Nanobody variants against an XRE family transcriptional regulator

The target is a transcriptional regulator of the XRE family, a group of helix-turn-helix DNA-binding proteins. The site considered here spans a largely hydrophobic helical surface and a neighboring polar loop.

Target sequence: MEGLSHRLKQRREEMKFTQAKLGELAGMSQQSIQLIEAGETQRPRKLIELATALKCDAAWLIYGSTGPRAA

Starting nanobody: QVQLVESGGGMVQPGGSLRLSCAASGFGEGEYLDSWVRRAPGKGPEWVSTIIEEAGYISYADSVKGRFTISRDNAKNTLYLQMNSLKPEDTALYYCVRIPLGDEPDGPIHWGQGTQVTVSS

The predicted pose of the binder on its target:
């Protein structure tokens, strides 16, 4: 389940956001985004805010291809 | 000791209904992502539905939208899955899954033992 770090980074890059920009939109520091993308944070408290900023489903971020997709 | 205990499974005919329950105990305060995941005979796990109660978030797999309803009774610390218009394809062992949100390093994902749902004529 190498899931959240990869999917977050991939979706962020698809939307052309820097880590700092995604952090701004989700109410998180750039460093917090970096930790998620490095695999250090797997269950972020602001999961819903991240999903909203990335226009995707929180369940998809966690479960991947077996979950829903927003776009 | 955290525990998730599913109940409410059984045998029903196509078109029937069942309500699954998952009683949670031993969990601390916090935000949780609660899900139903099912495993059909000879298949891998399939995500069914997720609720994050505090965020007002609910999502469903396409295969169950309009037929299944996830809900939570916080006073009873119990997760529900109302299953209507059941089909043979819904036959599976249904697991309650709880993921604590917010902490690092992450704690384990919690699974119940499962409750069997069998839909056949």
């Amino acid at each position: 389940m190498e899931g959240l770090s990869h999917r977050l980074k991939q979706r962020r890059e698809e939307m052309k956001f820097t880590q700092a920009k995604l952090g701004e939109l989700a109410g998180m520091s750039q460093q917090s985004i970096q930790l998620i993308e490095a695999g250090e944070t797997q269950r972020p408290r602001k999961l819903i805010e991240l999903a909203t900023a990335l226009k995707c489903d929180a369940a998809w971020l966690i479960y991947g291809s077996t979950g829903p997709r927003a776009a | 000791q955290v525990q998730l205990v599913e109940s409410g499974g059984g045998m029903v005919q196509p078109g029937g209904s069942l309500r699954l329950s998952c009683a949670a105990s031993g969990f601390g305060e916090g935000e949780y992502l609660d899900s139903w995941v099912r495993r059909a005979p000879g298949k891998g796990p399939e995500w069914v539905s997720t609720i994050i109660e505090e965020a007002g978030y609910i999502s469903y797999a396409d295969s169950v939208k309009g037929r299944f309803t996830i809900s939570r009774d916080n006073a009873k610390n119990t997760l529900y899955l109302q299953m209507n218009s059941l089909k043979p394809e819904d036959t599976a062992l249904y697991y309650c899954v709880r993921i604590p949100l917010g902490d690092e390093p992450d704690g384990p994902i919690h699974w119940g033992q499962g409750t069997q749902v069998t839909v056949s004529s």

Numbering is sequential along each chain and follows no antibody scheme. Every structure and outcome here is computed, and none is measured in the lab.

In the starting design, binder L33 and S35 of CDR1 and the framework residue W47 gather around target Y63. In CDR2, I52 and Y57 lie against target I48, while CDR3 surrounds target R43. Each mutant is made from the current lead and compared with it, and its substitutions carry forward only if it takes the lead.

The first mutant combines I99Q and D106Q in CDR3. I99 rests against target R43, and D106 grazes target Q42 and R43. The pair is predicted to be neutral, so the lead stands. Both glutamines lie against R43, with Q106 hydrogen bonding to it and Q99 to target Y63. New polar bonds may only repay the cost of shedding water.

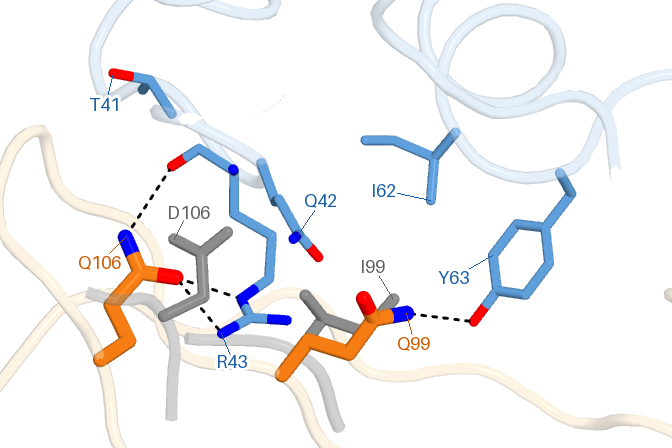
I99Q and D106Q near target Q42, R43 and Y63, with old side chains gray, new ones orange and target residues blue. Each close-up shows one of several predicted models, with close polar atoms joined by dashes; the discussion ignores those that don't recur across predictions.

Next come S35W and E104H. S35 sits against target Y63 and hydrogen bonds to it, while E104 in CDR3 brushes target E40, Q42 and R43. Predicted affinity falls sharply, and the nanobody cannot be placed reliably. Tryptophan probably overfills the space beside Y63, though E104H may contribute.

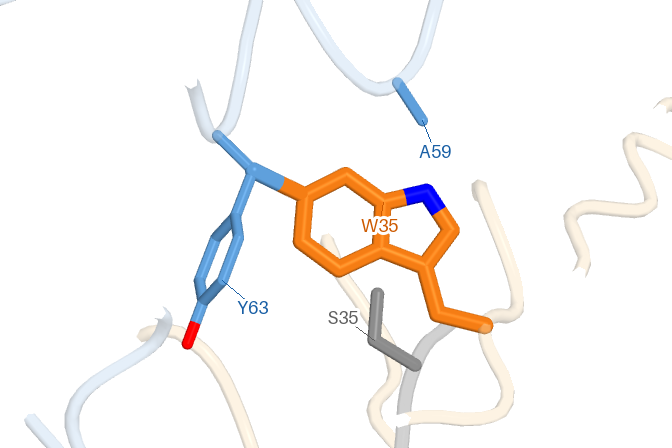
S35W beside target A59 and Y63.

Another CDR3 mutant pairs D106G with I109D. D106 has only its glancing contacts, and I109 leans on target R43. Predicted affinity is much higher, and this becomes the current lead. D109 forms a salt bridge with R43, while G106 has no lasting contact. Binder D103 gains a hydrogen bond to the target R45 backbone as binder G107 loses its bond to R43. Pairing the arginine with a carboxylate is a plausible cause, but glycine may also help the loop settle.

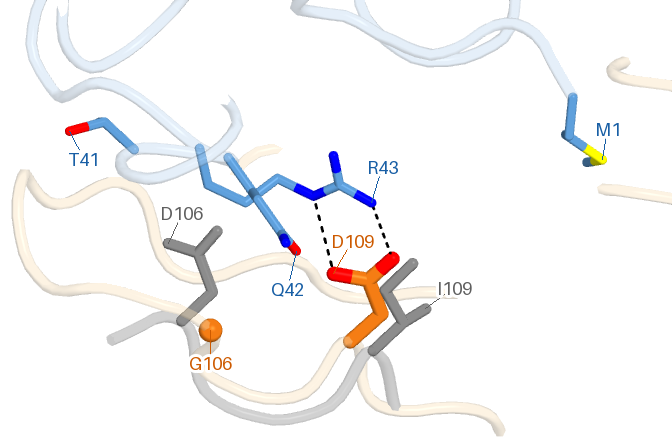
D106G and I109D with target T41, Q42 and R43.

V97F and P105N alter CDR3 residues that skim target Y63 and E40, respectively. This mutant is a far poorer predicted binder, with no dependable placement on the target. Phenylalanine may crowd the base of CDR3, or losing proline may loosen the loop.

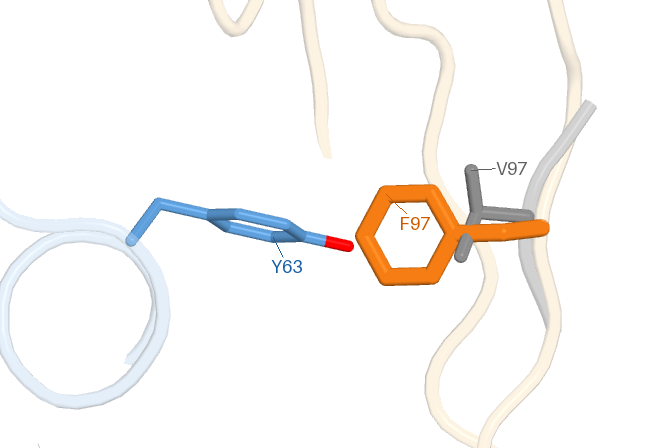
V97F near target Y63, with the mutant laid onto the earlier design's pose.

Y57Q is tried with L101G. Y57 lies against target I48 and A58 and hydrogen bonds to the target backbone, while L101 in CDR3 contacts target R43. Predicted affinity falls steeply. The nanobody shifts, leaving Q57 without a steady partner and G101 bonded backbone to backbone with target L47 and I48. Several CDR3 contacts with target R43 and R45 vanish, and binder E31 approaches the like-charged target E49. One or both of the replaced side chains probably help set the binding orientation.

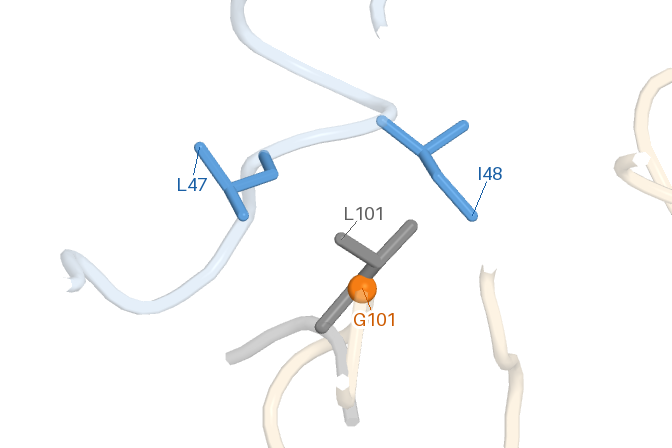
L101G with target L47 and I48, the old binder laid onto the new pose.

The next mutant carries L33M and G102S. L33 only just reaches target L47, I62 and Y63, and G102 in CDR3 shares a backbone hydrogen bond with target R43. Predicted affinity rises, and both substitutions join the current lead. M33 nestles among target L47, A59, I62 and Y63, while S102 keeps the backbone bond. The longer, flexible methionine seems to fill this hydrophobic patch better, although its effect is not separated from the serine's.

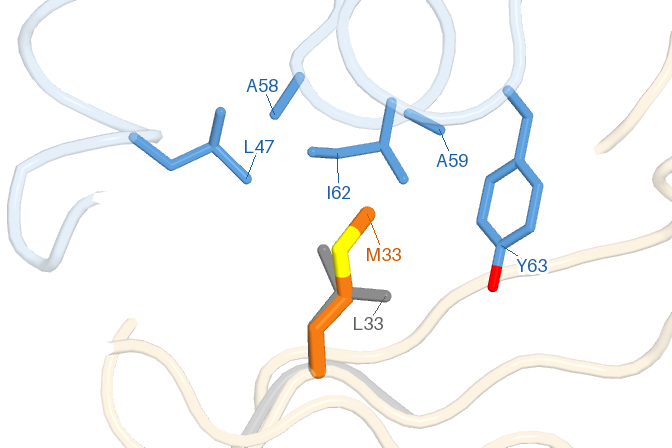
L33M among target L47, A59, I62 and Y63.

M33W and S102V revisit those positions, one in the hydrophobic patch and the other bonded to the target R43 backbone. The combination is predicted to be strongly deleterious. V102 retains the bond, but W33 trades target Y63 for A58, and binder framework residues V37 and W47 lose touch with target Y63 and G67, respectively. The rigid indole may wedge the surfaces apart, with valine's share unknown.

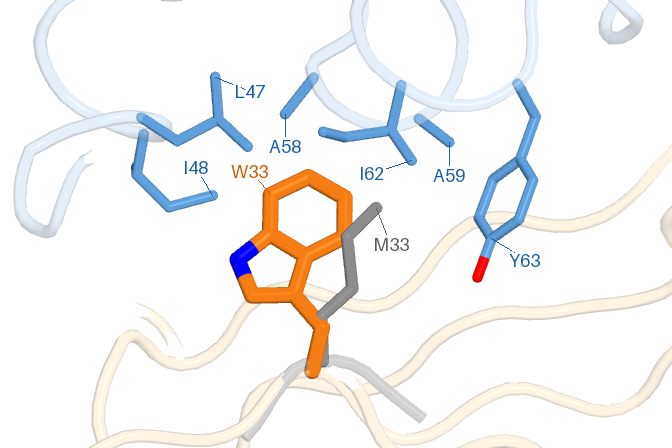
M33W with target L47, A58, A59, I62 and Y63.

In CDR2, T50V accompanies S59Y. T50 lightly touches target A59 and Y63, and binder S59 hydrogen bonds to target D57. Predicted affinity is much lower. V50 remains marginal, and Y59 lies against target D57 and A59 without the hydrogen bond. Binder S35 and V37 lose their packing against Y63, and W47 leaves target A59, suggesting that added bulk disturbs the neighboring fit.

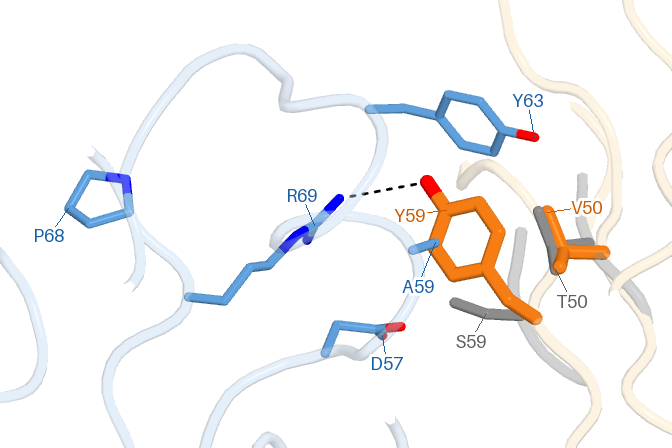
T50V and S59Y near target D57, A59 and Y63.

Y57L and D103Q follow. In the current lead, binder Y57 contacts target I48, D57 and A58, hydrogen bonding to D57 and the A59 backbone. Binder D103 rests on target R45 and bonds to its backbone. The result is a much poorer predicted binder. Neither new residue holds a contact, and binder L101 and S102 let go of target R43. Leucine lacks tyrosine's reach and hydroxyl, and glutamine removes a negative charge beside an arginine, so either could be responsible.

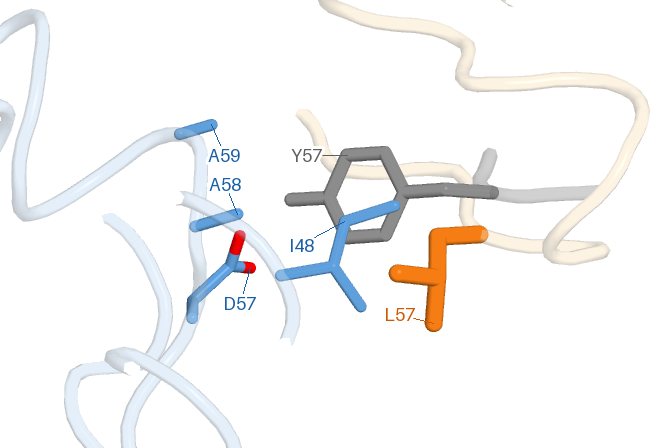
Y57L near target I48, D57, A58 and A59.

S35R is paired with S102G, changing the serines that hydrogen bond to target Y63 and, through the backbone, to target R43. Predicted affinity falls a long way, and no trustworthy arrangement emerges. Earlier leads accommodate G102, so suspicion rests on burying a long, charged arginine beside Y63.

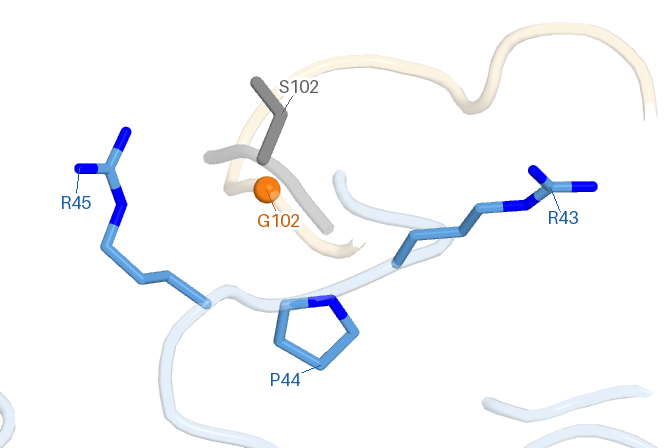
S102G beside target R43, P44 and R45.

A55H and Y57E both lie in CDR2, where A55 grazes target I48 and Y57 spans target I48, D57, A58 and A59. Predicted affinity is lower. H55 and E57 both contact I48, but the tyrosine's hydrogen bonds disappear, as does the bond from binder S59 to target D57. That aspartate may repel the glutamate.

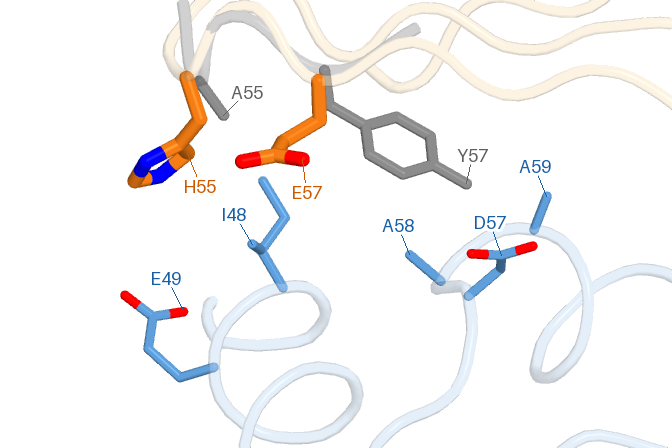
A55H and Y57E with target I48, D57, A58 and A59.

S59T and S102R replace the serines bonded to target D57 and the target R43 backbone. Together they are predicted to be highly deleterious. T59 touches target P68 instead, while R102 hydrogen bonds with target R45 and forms a salt bridge with target E49. Binder M33, Y57 and L101 each lose packing. The new bridge apparently cannot make up for the contacts given up.

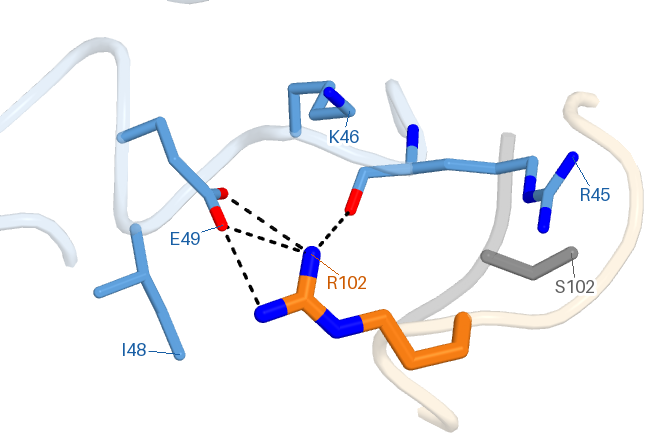
S102R with target R45 and E49, the old binder laid onto the new pose.

S102Y and D109E change residues that hold target R43, by a backbone bond and a salt bridge respectively. This is a far poorer predicted binder. Both interactions survive, yet binder L101 slips off R43 and V37 off target Y63. The larger side chains may strain the fit, but the contacts do not fully explain so large a loss.

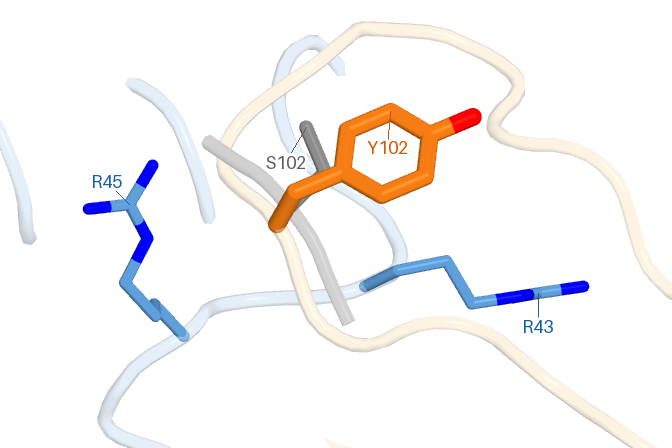
S102Y beside target R43 and R45.

With S59K and D109Y, the residues replaced are the hydrogen bond partner of target D57 and the salt bridge partner of target R43. Predicted affinity falls markedly. K59 makes a salt bridge with D57, while Y109 turns to target I62 and the Q42 backbone. The bridge to R43 is gone, along with that arginine's contacts to binder L101 and S102, and binder Y57 loses its bond to D57. These losses probably outweigh the new charge pair.

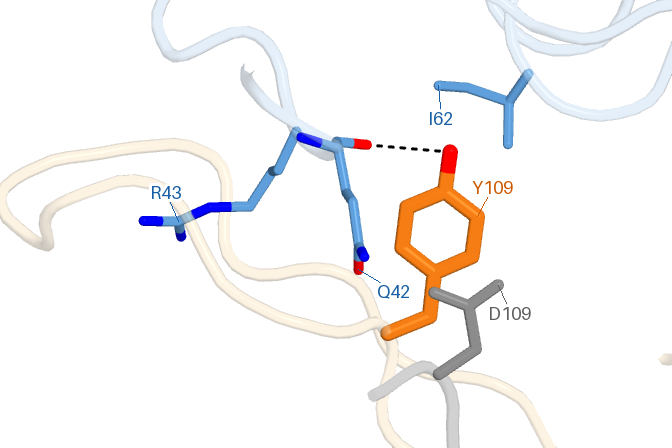
D109Y with target Q42, R43 and I62.

A55F is also combined with D109Y, replacing an alanine at the edge of target I48 and the aspartate paired with target R43. Predicted affinity is far lower. F55 settles against I48 as binder Y57 leaves it, Y109 behaves as before, and the same R43 contacts are lost. The repeated pattern implicates D109Y, although it is never tested alone.

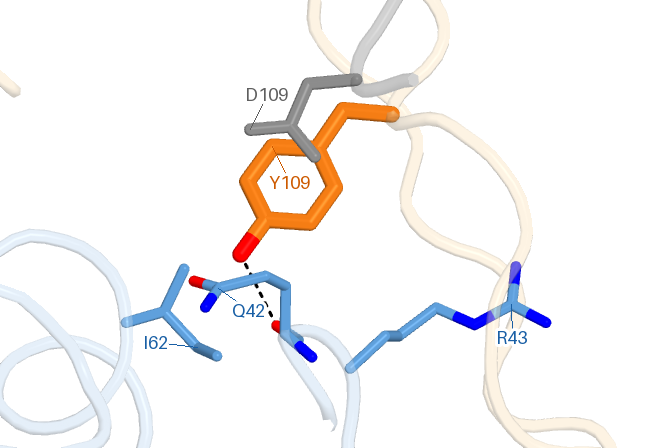
D109Y in the A55F mutant, near target Q42, R43 and I62.

S102T comes with P108E in CDR3. S102 has its backbone bond to target R43, and P108 has no regular target partner. The pair is predicted to be beneficial and passes into the current lead. T102 preserves the bond and E108 makes no steady contact, but binder G106 now bonds backbone to backbone with target E40 and Q42. The benefit is probably indirect, with either substitution or both reshaping the loop.

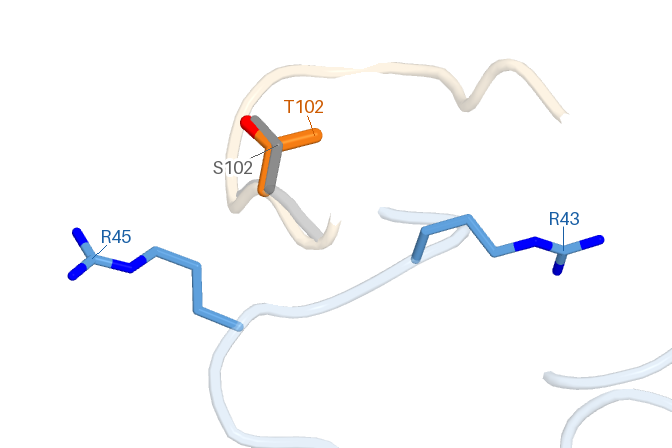
S102T beside target R43 and R45.

This mutant is the best of the series and a far better predicted binder than the start, with a confidently modelled interface. Relative to the start it carries L33M, G102T, D106G, P108E and I109D.

Final nanobody: QVQLVESGGGMVQPGGSLRLSCAASGFGEGEYMDSWVRRAPGKGPEWVSTIIEEAGYISYADSVKGRFTISRDNAKNTLYLQMNSLKPEDTALYYCVRIPLTDEPGGEDHWGQGTQVTVSS

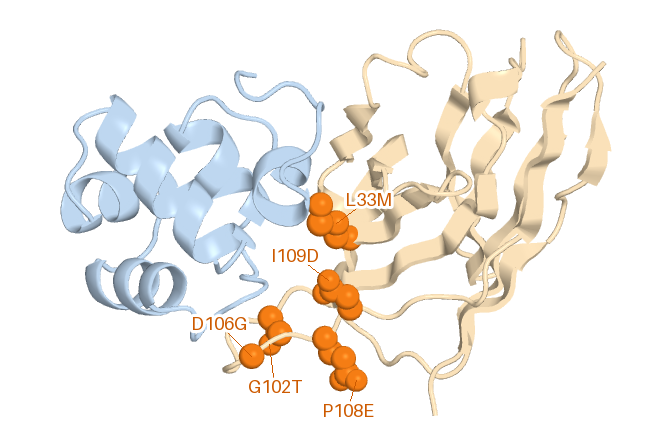
The whole final complex, with the target pale blue, the binder pale orange and side chains that differ from the start as orange spheres.

Because substitutions come in pairs, the preferences at single positions are inferences. On the target's helical surface, the predictions favor a flexible hydrophobic residue such as methionine at binder position 33 and a small hydrogen-bonding serine at 35, with binder V37 and W47 completing the packing around target Y63. They also favor tyrosine at binder position 57, which covers target I48 and bonds to target D57, supported by serine at binder position 59.

Along the target's polar loop, the predictions favor holding R43 with binder I99 and L101 and a short acidic side chain, aspartate, at 109. Binder position 102 bonds through its backbone and does best with a small polar residue such as threonine, while D103 engages target R45 and G106 meets the backbone of target E40 and Q42. The predictions disfavor large side chains at binder positions 35, 59 and 102, aromatic rings at 33 and 109, the loss of Y57, and new salt bridges gained at the expense of the existing hold on target R43.